The target is the AdoMet activation domain-containing protein from Eubacteriales.

Target sequence: MELNVDEALRYLGIGGQAAESIRASVAAVADKLTAAIQPRYTYRMCSLQKTEAGFLLPEAELVLPGADAAKMLEQCDQAVLMACTLGTQFEALLRREQARDMSRAVILAACGSAWVEAGCDQVEQELARCLPNRYRTDRFSPGYGDLPLSLQPKICAALDTQRRLGLYVTESYLMNPSKSVTAIIGLSDWPQMARIRGCAYCSMRETCKLRVGGKHCGN

Starting minibinder: MTEEEEEEEEEEEEEEELRKQYPEFFDQMDAVMEKFKGLSPKGRRQARRILVEFLKEQMEWRKRNQ

Modelled complex:
Amino acid sequence: MELNVDEALRYLGIGGQAAESIRASVAAVADKLTAAIQPRYTYRMCSLQKTEAGFLLPEAELVLPGADAAKMLEQCDQAVLMACTLGTQFEALLRREQARDMSRAVILAACGSAWVEAGCDQVEQELARCLPNRYRTDRFSPGYGDLPLSLQPKICAALDTQRRLGLYVTESYLMNPSKSVTAIIGLSDWPQMARIRGCAYCSMRETCKLRVGGKHCGN
Amino acid sequence: MTEEEEEEEEEEEEEEELRKQYPEFFDQMDAVMEKFKGLSPKGRRQARRILVEFLKEQMEWRKRNQ
């Protein structure tokens, strides 16, 4: 599992023309982060049933309503629920950097976003190895499109994230620890194309900013 | 008005209110932003968002410990 420095630069909104000193700082912070902290994750395979209320995942007692989930899952017969976090150790590291060097803390926050996404990519690599004949949708999360953010606690409960990862959801639907992702991946026997578009499409973009420090949940 | 322009306006309004409440933090933030002035305008905006998130996390922590 590797942290992509270009991904961290993208979280800083850098279009590839970064000053050399900034890139060196990002790489140095990334090296320290990856040496100190590993993303932790859990995922669960669920059946997928179309109903009037949306797509039901019976094993999780979870219904995915709305048009965006319907488009994403229309050819799928299973879905994977997943969560990934850098944990409270990252929160402690970030707080220490905030006290010592706030500019480095900004870089660390961006590296953290890229690092948690590397954990999500690792889940997909595991799924590809275990299910080589199945096609996966893009990852999508509560708050993207018309998928309600209120699903966040239900996904965490279905994955037992508090016990497994130390990850829980506040009453305002924020995740703690903050460098955390929940996601849904549809499984199909048919090739899948990207269907959910960026933050301009997402009705919950303000909430996404509060949780991940970016414009949307990993896309 | 583009979505990007609307988002920027909302952020500017929020920052003005927070600056009134936390002037010392925003003095520190302004000093930190000098280290990022070599970034594009989009990159500088993202760095400011991250710094404002740090403040908001401190506000939440303080509320829990009152």

All structures and changes in binding described here are computed predictions, not measurements.

The first candidate is p.Gln28Ile/p.Leu39Phe/p.Gly43Leu, and predicted affinity is greatly reduced relative to the baseline, the best design so far. In the starting binder, Gln28 on helix 2 grazes target Met102, loop residue Leu39 rests on target Ile14, and Gly43 on helix 3 skims target Leu12 and Gly13. The variant cannot be placed reliably on the target. Leucine may be too large for position 43, but no substitution is isolated. The starting design remains the baseline.

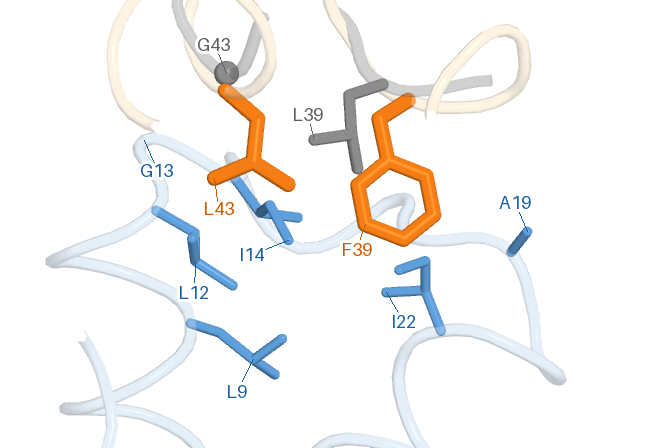
The p.Leu39Phe/p.Gly43Leu substitutions are overlaid on the earlier pose, with old side chains gray, new ones orange and target residues, including Leu12, Gly13 and Ile14, blue. Dashes in these pictures mark polar contacts in a single prediction; a bond that most other predictions lack is treated as absent in the text.

As for p.Val32Ala, the binder is predicted to bind about as well as before. Alanine keeps valine's contacts from helix 2 to target Met102 and Ser103. Binder Phe25 and Gln28 close in on that methionine while binder Phe54 loses it. A methyl group seems sufficient here, but the baseline stays.

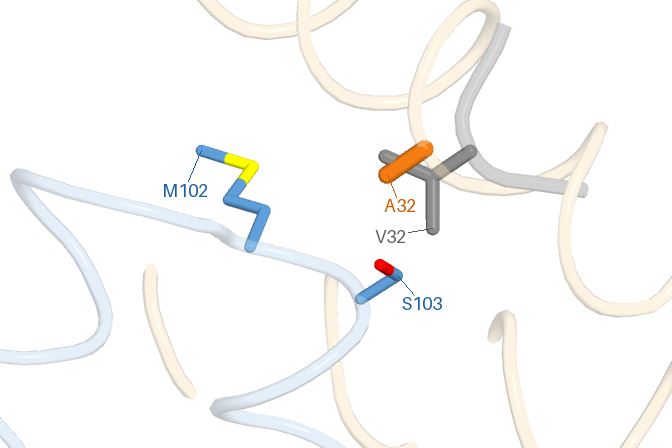
The p.Val32Ala substitution is shown with target Met102 and Ser103.

The pair p.Glu57Lys/p.Gln58Arg leaves the binder's predicted hold on the target tighter. On helix 3, Glu57 sits near the likewise negative target Glu91, whereas Lys57 only brushes target Glu91, Asn176 and Ser178. Binder Arg58 keeps glutamine's light touch on target Gln98, adds one on Met102, and the pose shifts. Relief of charge repulsion is a plausible cause, though the two effects cannot be separated. Both substitutions enter the baseline.

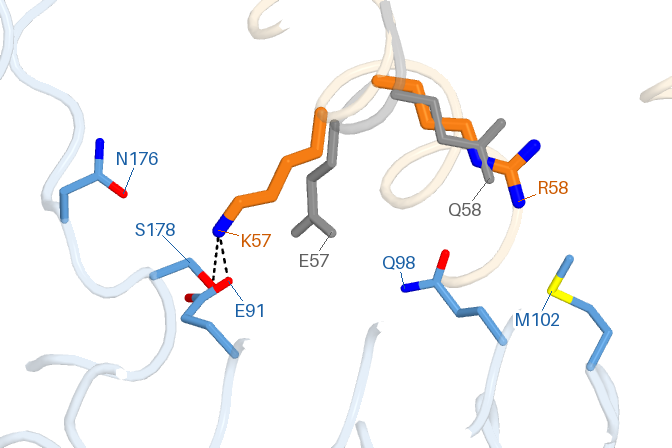
The p.Glu57Lys/p.Gln58Arg pair is shown with target Glu91, Gln98, Met102, Asn176 and Ser178.

On its own, p.Leu39Phe appears detrimental to predicted binding. Leucine lies against target Ile14, and the ring reaches both Ile14 and Ile22. Binder Gly43 and Gln46 also gain hydrogen bonds to the target backbone at Gly13 and Tyr11, respectively. These added contacts do not explain the loss, and Leu39 stays.

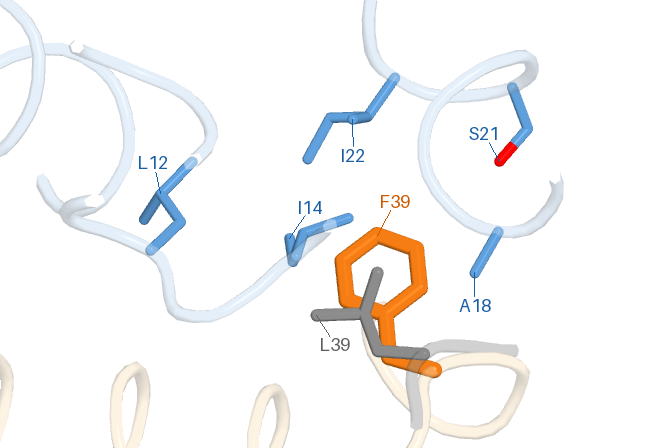
The p.Leu39Phe substitution is shown with target Leu12, Ile14 and Ile22.

As I read the prediction, p.Leu39Tyr/p.Phe54Leu is a large loss for binding. In the baseline, Leu39 meets target Ile14, while Phe54 on helix 3 nestles among target Leu94, Gln98, Met102, Ala105, Val106 and Ala109. No dependable pose emerges for the candidate, which is dropped. Leucine probably fills this mostly hydrophobic patch less well than a ring, although the tyrosine may share the blame.

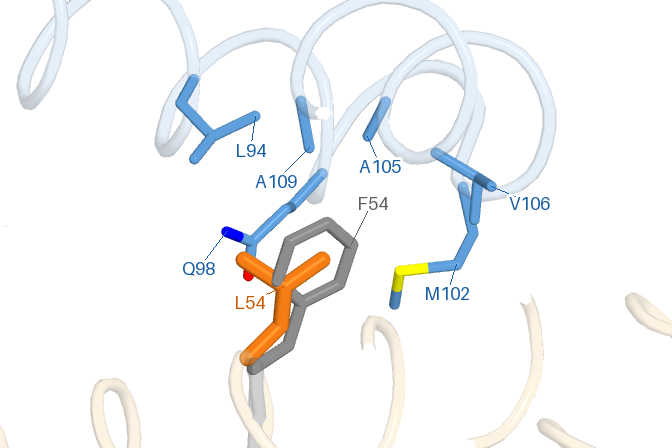
The p.Phe54Leu substitution is overlaid on the earlier pose among target Leu94, Gln98, Met102, Ala105, Val106 and Ala109.

Should p.Glu4Gln/p.Gln28Trp/p.Gln46Leu be made, recognition of the target is expected to deteriorate sharply. Binder Glu4 on helix 1 has no lasting contact, Gln28 grazes target Met102, and Gln46 on helix 3 grazes target Tyr11 and Leu12. The candidate's placement is too uncertain to show new contacts. Tryptophan may crowd the methionine, and leucine cannot make glutamine's side-chain hydrogen bonds, but both explanations are conjecture. The baseline stands.

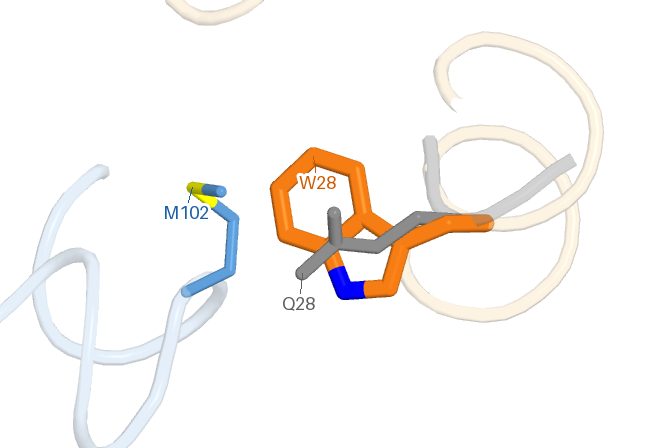
The p.Gln28Trp substitution is overlaid on the earlier pose beside target Met102.

After p.Glu7Lys/p.Lys57Ala, predicted affinity is essentially unchanged. Binder position 7 on helix 1 makes no stable contact either way, and Ala57 gives up lysine's faint contacts with target Glu91, Asn176 and Ser178. This suggests that the earlier gain owes more to removing Glu57, or adding Arg58, than to the lysine itself. Neither substitution is kept.

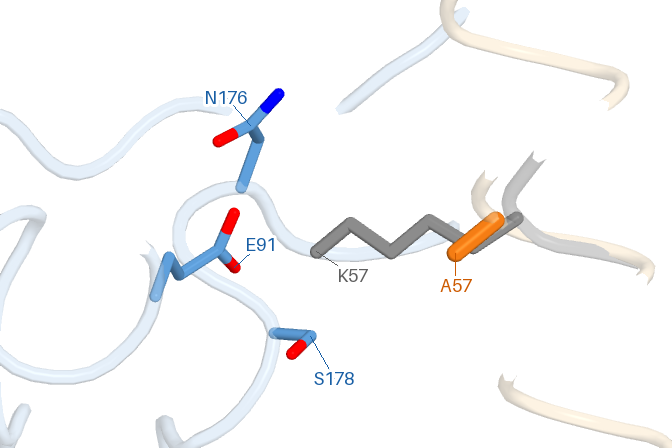
The p.Lys57Ala substitution is shown with target Glu91, Asn176 and Ser178.

As for p.Ser40Pro, the binder ends up binding better in the model. This loop serine hydrogen-bonds to the backbone of target Gly13, which proline merely brushes. In exchange, binder Gly43 forms a backbone-to-backbone hydrogen bond with that glycine, and binder Gln46 bonds to the backbone of target Tyr11. Proline restricts backbone motion and may steady the turn into helix 3. It joins the baseline.

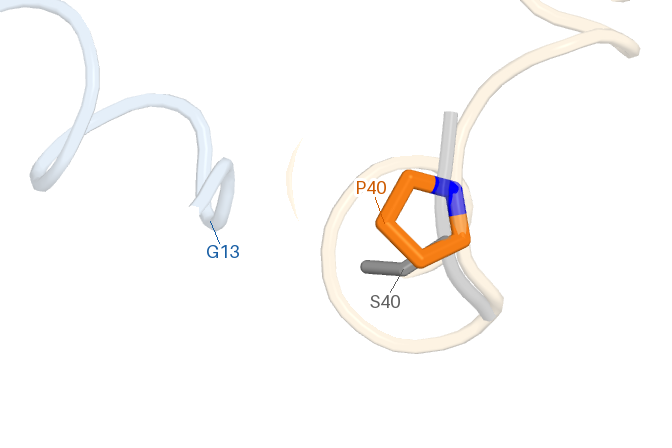
The p.Ser40Pro substitution is shown with target Gly13.

The combination p.Val32Ala/p.Phe36Leu/p.Trp61Glu leaves the modelled grip tighter than the baseline's. On helix 2, the smaller side chains keep their partners: Ala32 meets target Met102 and Ser103, and Leu36 meets target Ser103 and Val106. On helix 3, Glu61 forms a salt bridge with target Arg95, where tryptophan has no steady partner. Elsewhere, binder Lys35 pairs with target Asp101, Phe25 reaches target Met102 and Pro40 settles on target Ile14, while binder Gly43 loses its hydrogen bond. The new charge pairs plausibly help, but no single substitution can take credit. All three are carried forward.

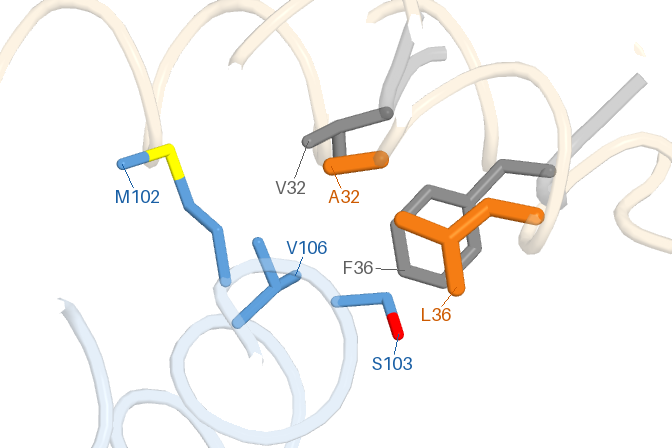
The p.Val32Ala/p.Phe36Leu pair is shown with target Met102, Ser103 and Val106.

The substitution p.Ala31Glu appears inconsequential for predicted binding. Neither residue at this helix 2 position engages the target, which probably explains the tolerance. Binder Arg58 no longer sits close to the similarly charged target Arg95, without evident benefit. The baseline keeps Ala31.

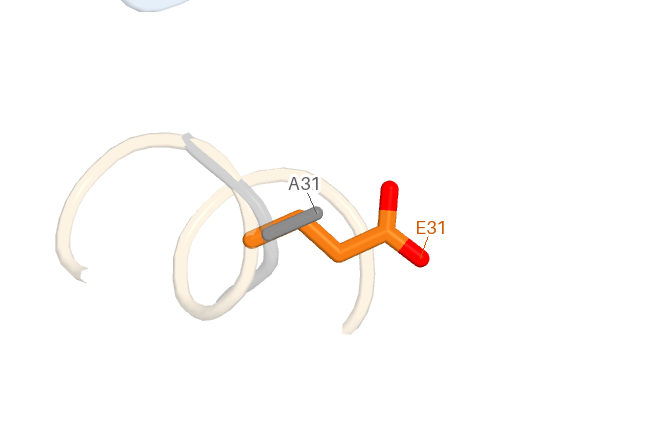
The p.Ala31Glu substitution is shown, with no target residue near enough to draw.

The way I see it, p.Ala47Met/p.Ile50Val/p.Phe54Glu is a heavy predicted loss. All three lie on helix 3, and the pose shifts. Binder Ala47 only grazes target Val106, whereas Met47 spreads over target Tyr11, Leu12, Val106, Ala109 and Ala110. Binder Val50 loses isoleucine's packing against target Val106. Of the ring's partners, Glu54 retains only target Leu94, and it hydrogen-bonds to target Ser178 while approaching the negative Glu91. Trading hydrophobic burial for charge repulsion likely outweighs anything methionine adds. The candidate is discarded.

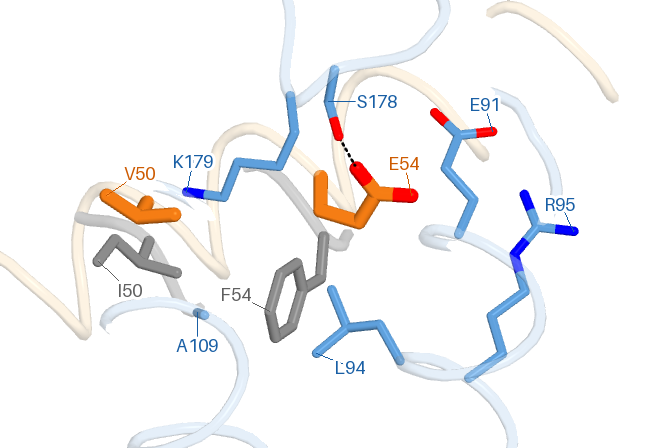
The p.Ile50Val/p.Phe54Glu pair is shown, with the old binder overlaid on the new pose, near target Glu91, Leu94, Ala109 and Ser178.

Should p.Lys35Tyr/p.Leu51Ser be made, recognition is predicted to deteriorate greatly. On helix 2, Tyr35 forfeits lysine's salt bridge to target Asp101 and most of its contact with Ser103. On helix 3, Ser51 scarcely reaches target Met102 and Val106, which leucine presses against, and the binder shifts. Either the missing charge pair or the missing hydrophobic contact could be responsible. The baseline is retained.

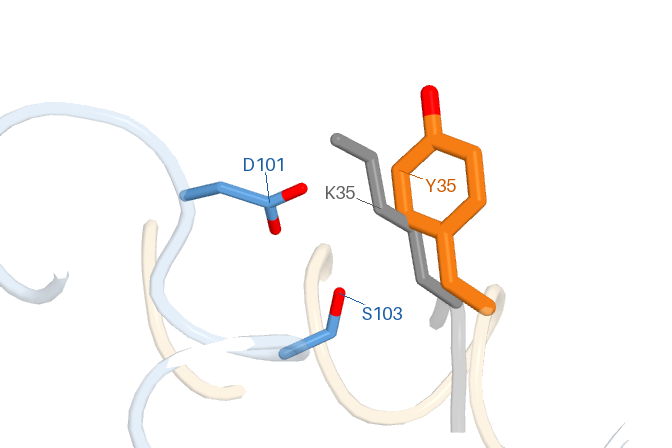
The p.Lys35Tyr substitution is shown with target Asp101 and Ser103.

Computed affinity after p.Lys35Arg/p.Ile50Gln/p.Phe54Ile is much reduced. Binder Arg35 preserves the salt bridge to target Asp101, though not the packing against Ser103. Polar Gln50 only skims target Val106, where isoleucine fits snugly, and Ile54 keeps just target Leu94 from the ring's patch. Lost hydrophobic packing on helix 3 is the likeliest cause, and nothing is carried forward.

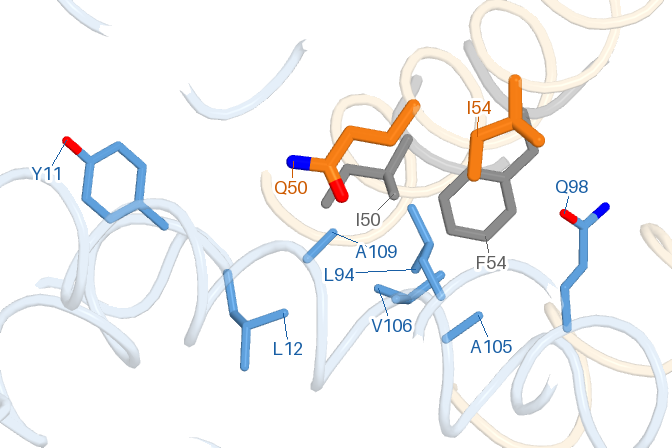
The p.Ile50Gln/p.Phe54Ile pair is shown with target residues including Tyr11, Leu94, Val106 and Ala109.

With p.Glu12Gln/p.Leu39Phe/p.Lys63Glu, the binder is expected to bind about as well as before. Binder positions 12 and 63, on helices 1 and 3, have no persistent contacts before or after. Leu39 now rests on target Ile22, and phenylalanine adds target Leu12 and Ile14. Again the ring brings more contact without a predicted gain, so the baseline holds.

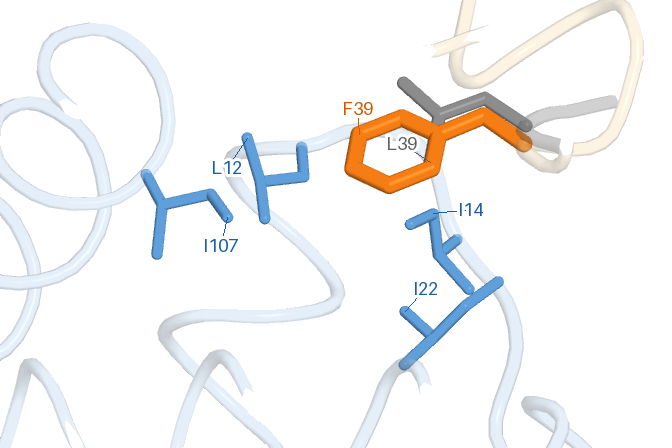
The p.Leu39Phe substitution is shown with target Leu12, Ile14, Ile22 and Ile107.

The substitution p.Gly43Ala leaves the predicted hold much as it was. Glycine skims target Leu12 and Gly13, while alanine leans on target Ile14. Meanwhile, binder Pro40 loses that isoleucine and binder Leu36 loses target Val106, so the changes may cancel. Gly43 stays.

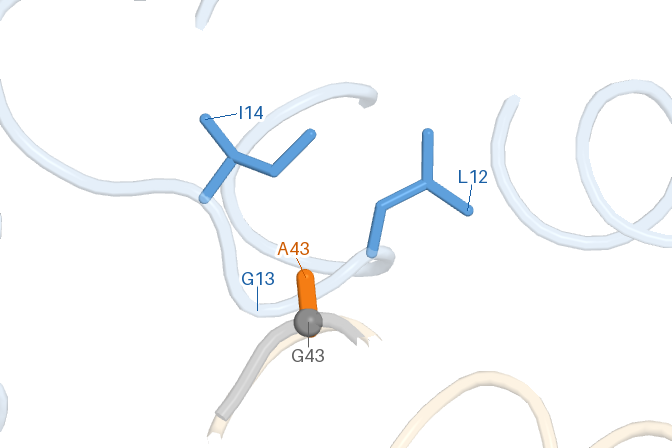
The p.Gly43Ala substitution is shown with target Leu12, Gly13 and Ile14.

The best design overall carries p.Val32Ala/p.Phe36Leu/p.Ser40Pro/p.Glu57Lys/p.Gln58Arg/p.Trp61Glu. It is predicted to bind far better than the start, through a confidently modelled interface.

Final sequence: MTEEEEEEEEEEEEEEELRKQYPEFFDQMDAAMEKLKGLPPKGRRQARRILVEFLKKRMEERKRNQ

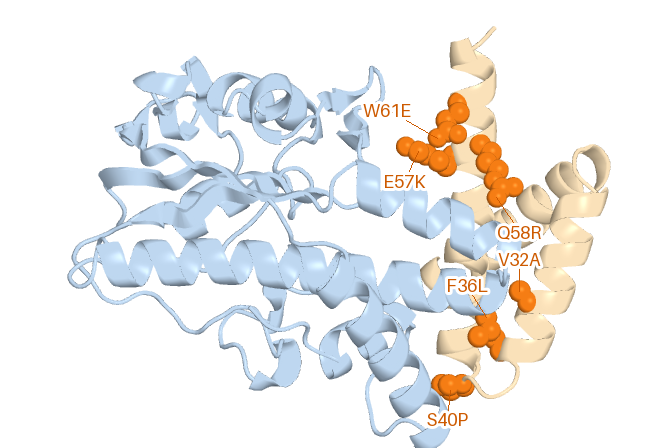
The final complex shows the target in pale blue and the binder in pale orange, with side chains that differ from the start as orange spheres.

The predictions favor a hydrophobic binder surface around target Met102 and Val106. Binder Phe54 makes the broadest contact, supported by Ile50 and Leu51 on helix 3 and by Phe25, Gln28, a small residue at 32 and Leu36 on helix 2. Every candidate that replaces Phe54, Ile50, Leu51 or Gln28 fares far worse, although each also carries other substitutions.

Around this core they favor complementary charges: a positive side chain at binder position 35 for target Asp101, a negative one at 61 for target Arg95, and no acid at 54 or 57 near target Glu91. Toward target residues 11 to 14 and Ile22, they favor Leu39, Pro40, glycine or alanine at 43, and retaining Gln46. Aromatic residues at binder position 39 are best avoided, since no candidate carrying one improves predicted binding, even when it touches more of the target.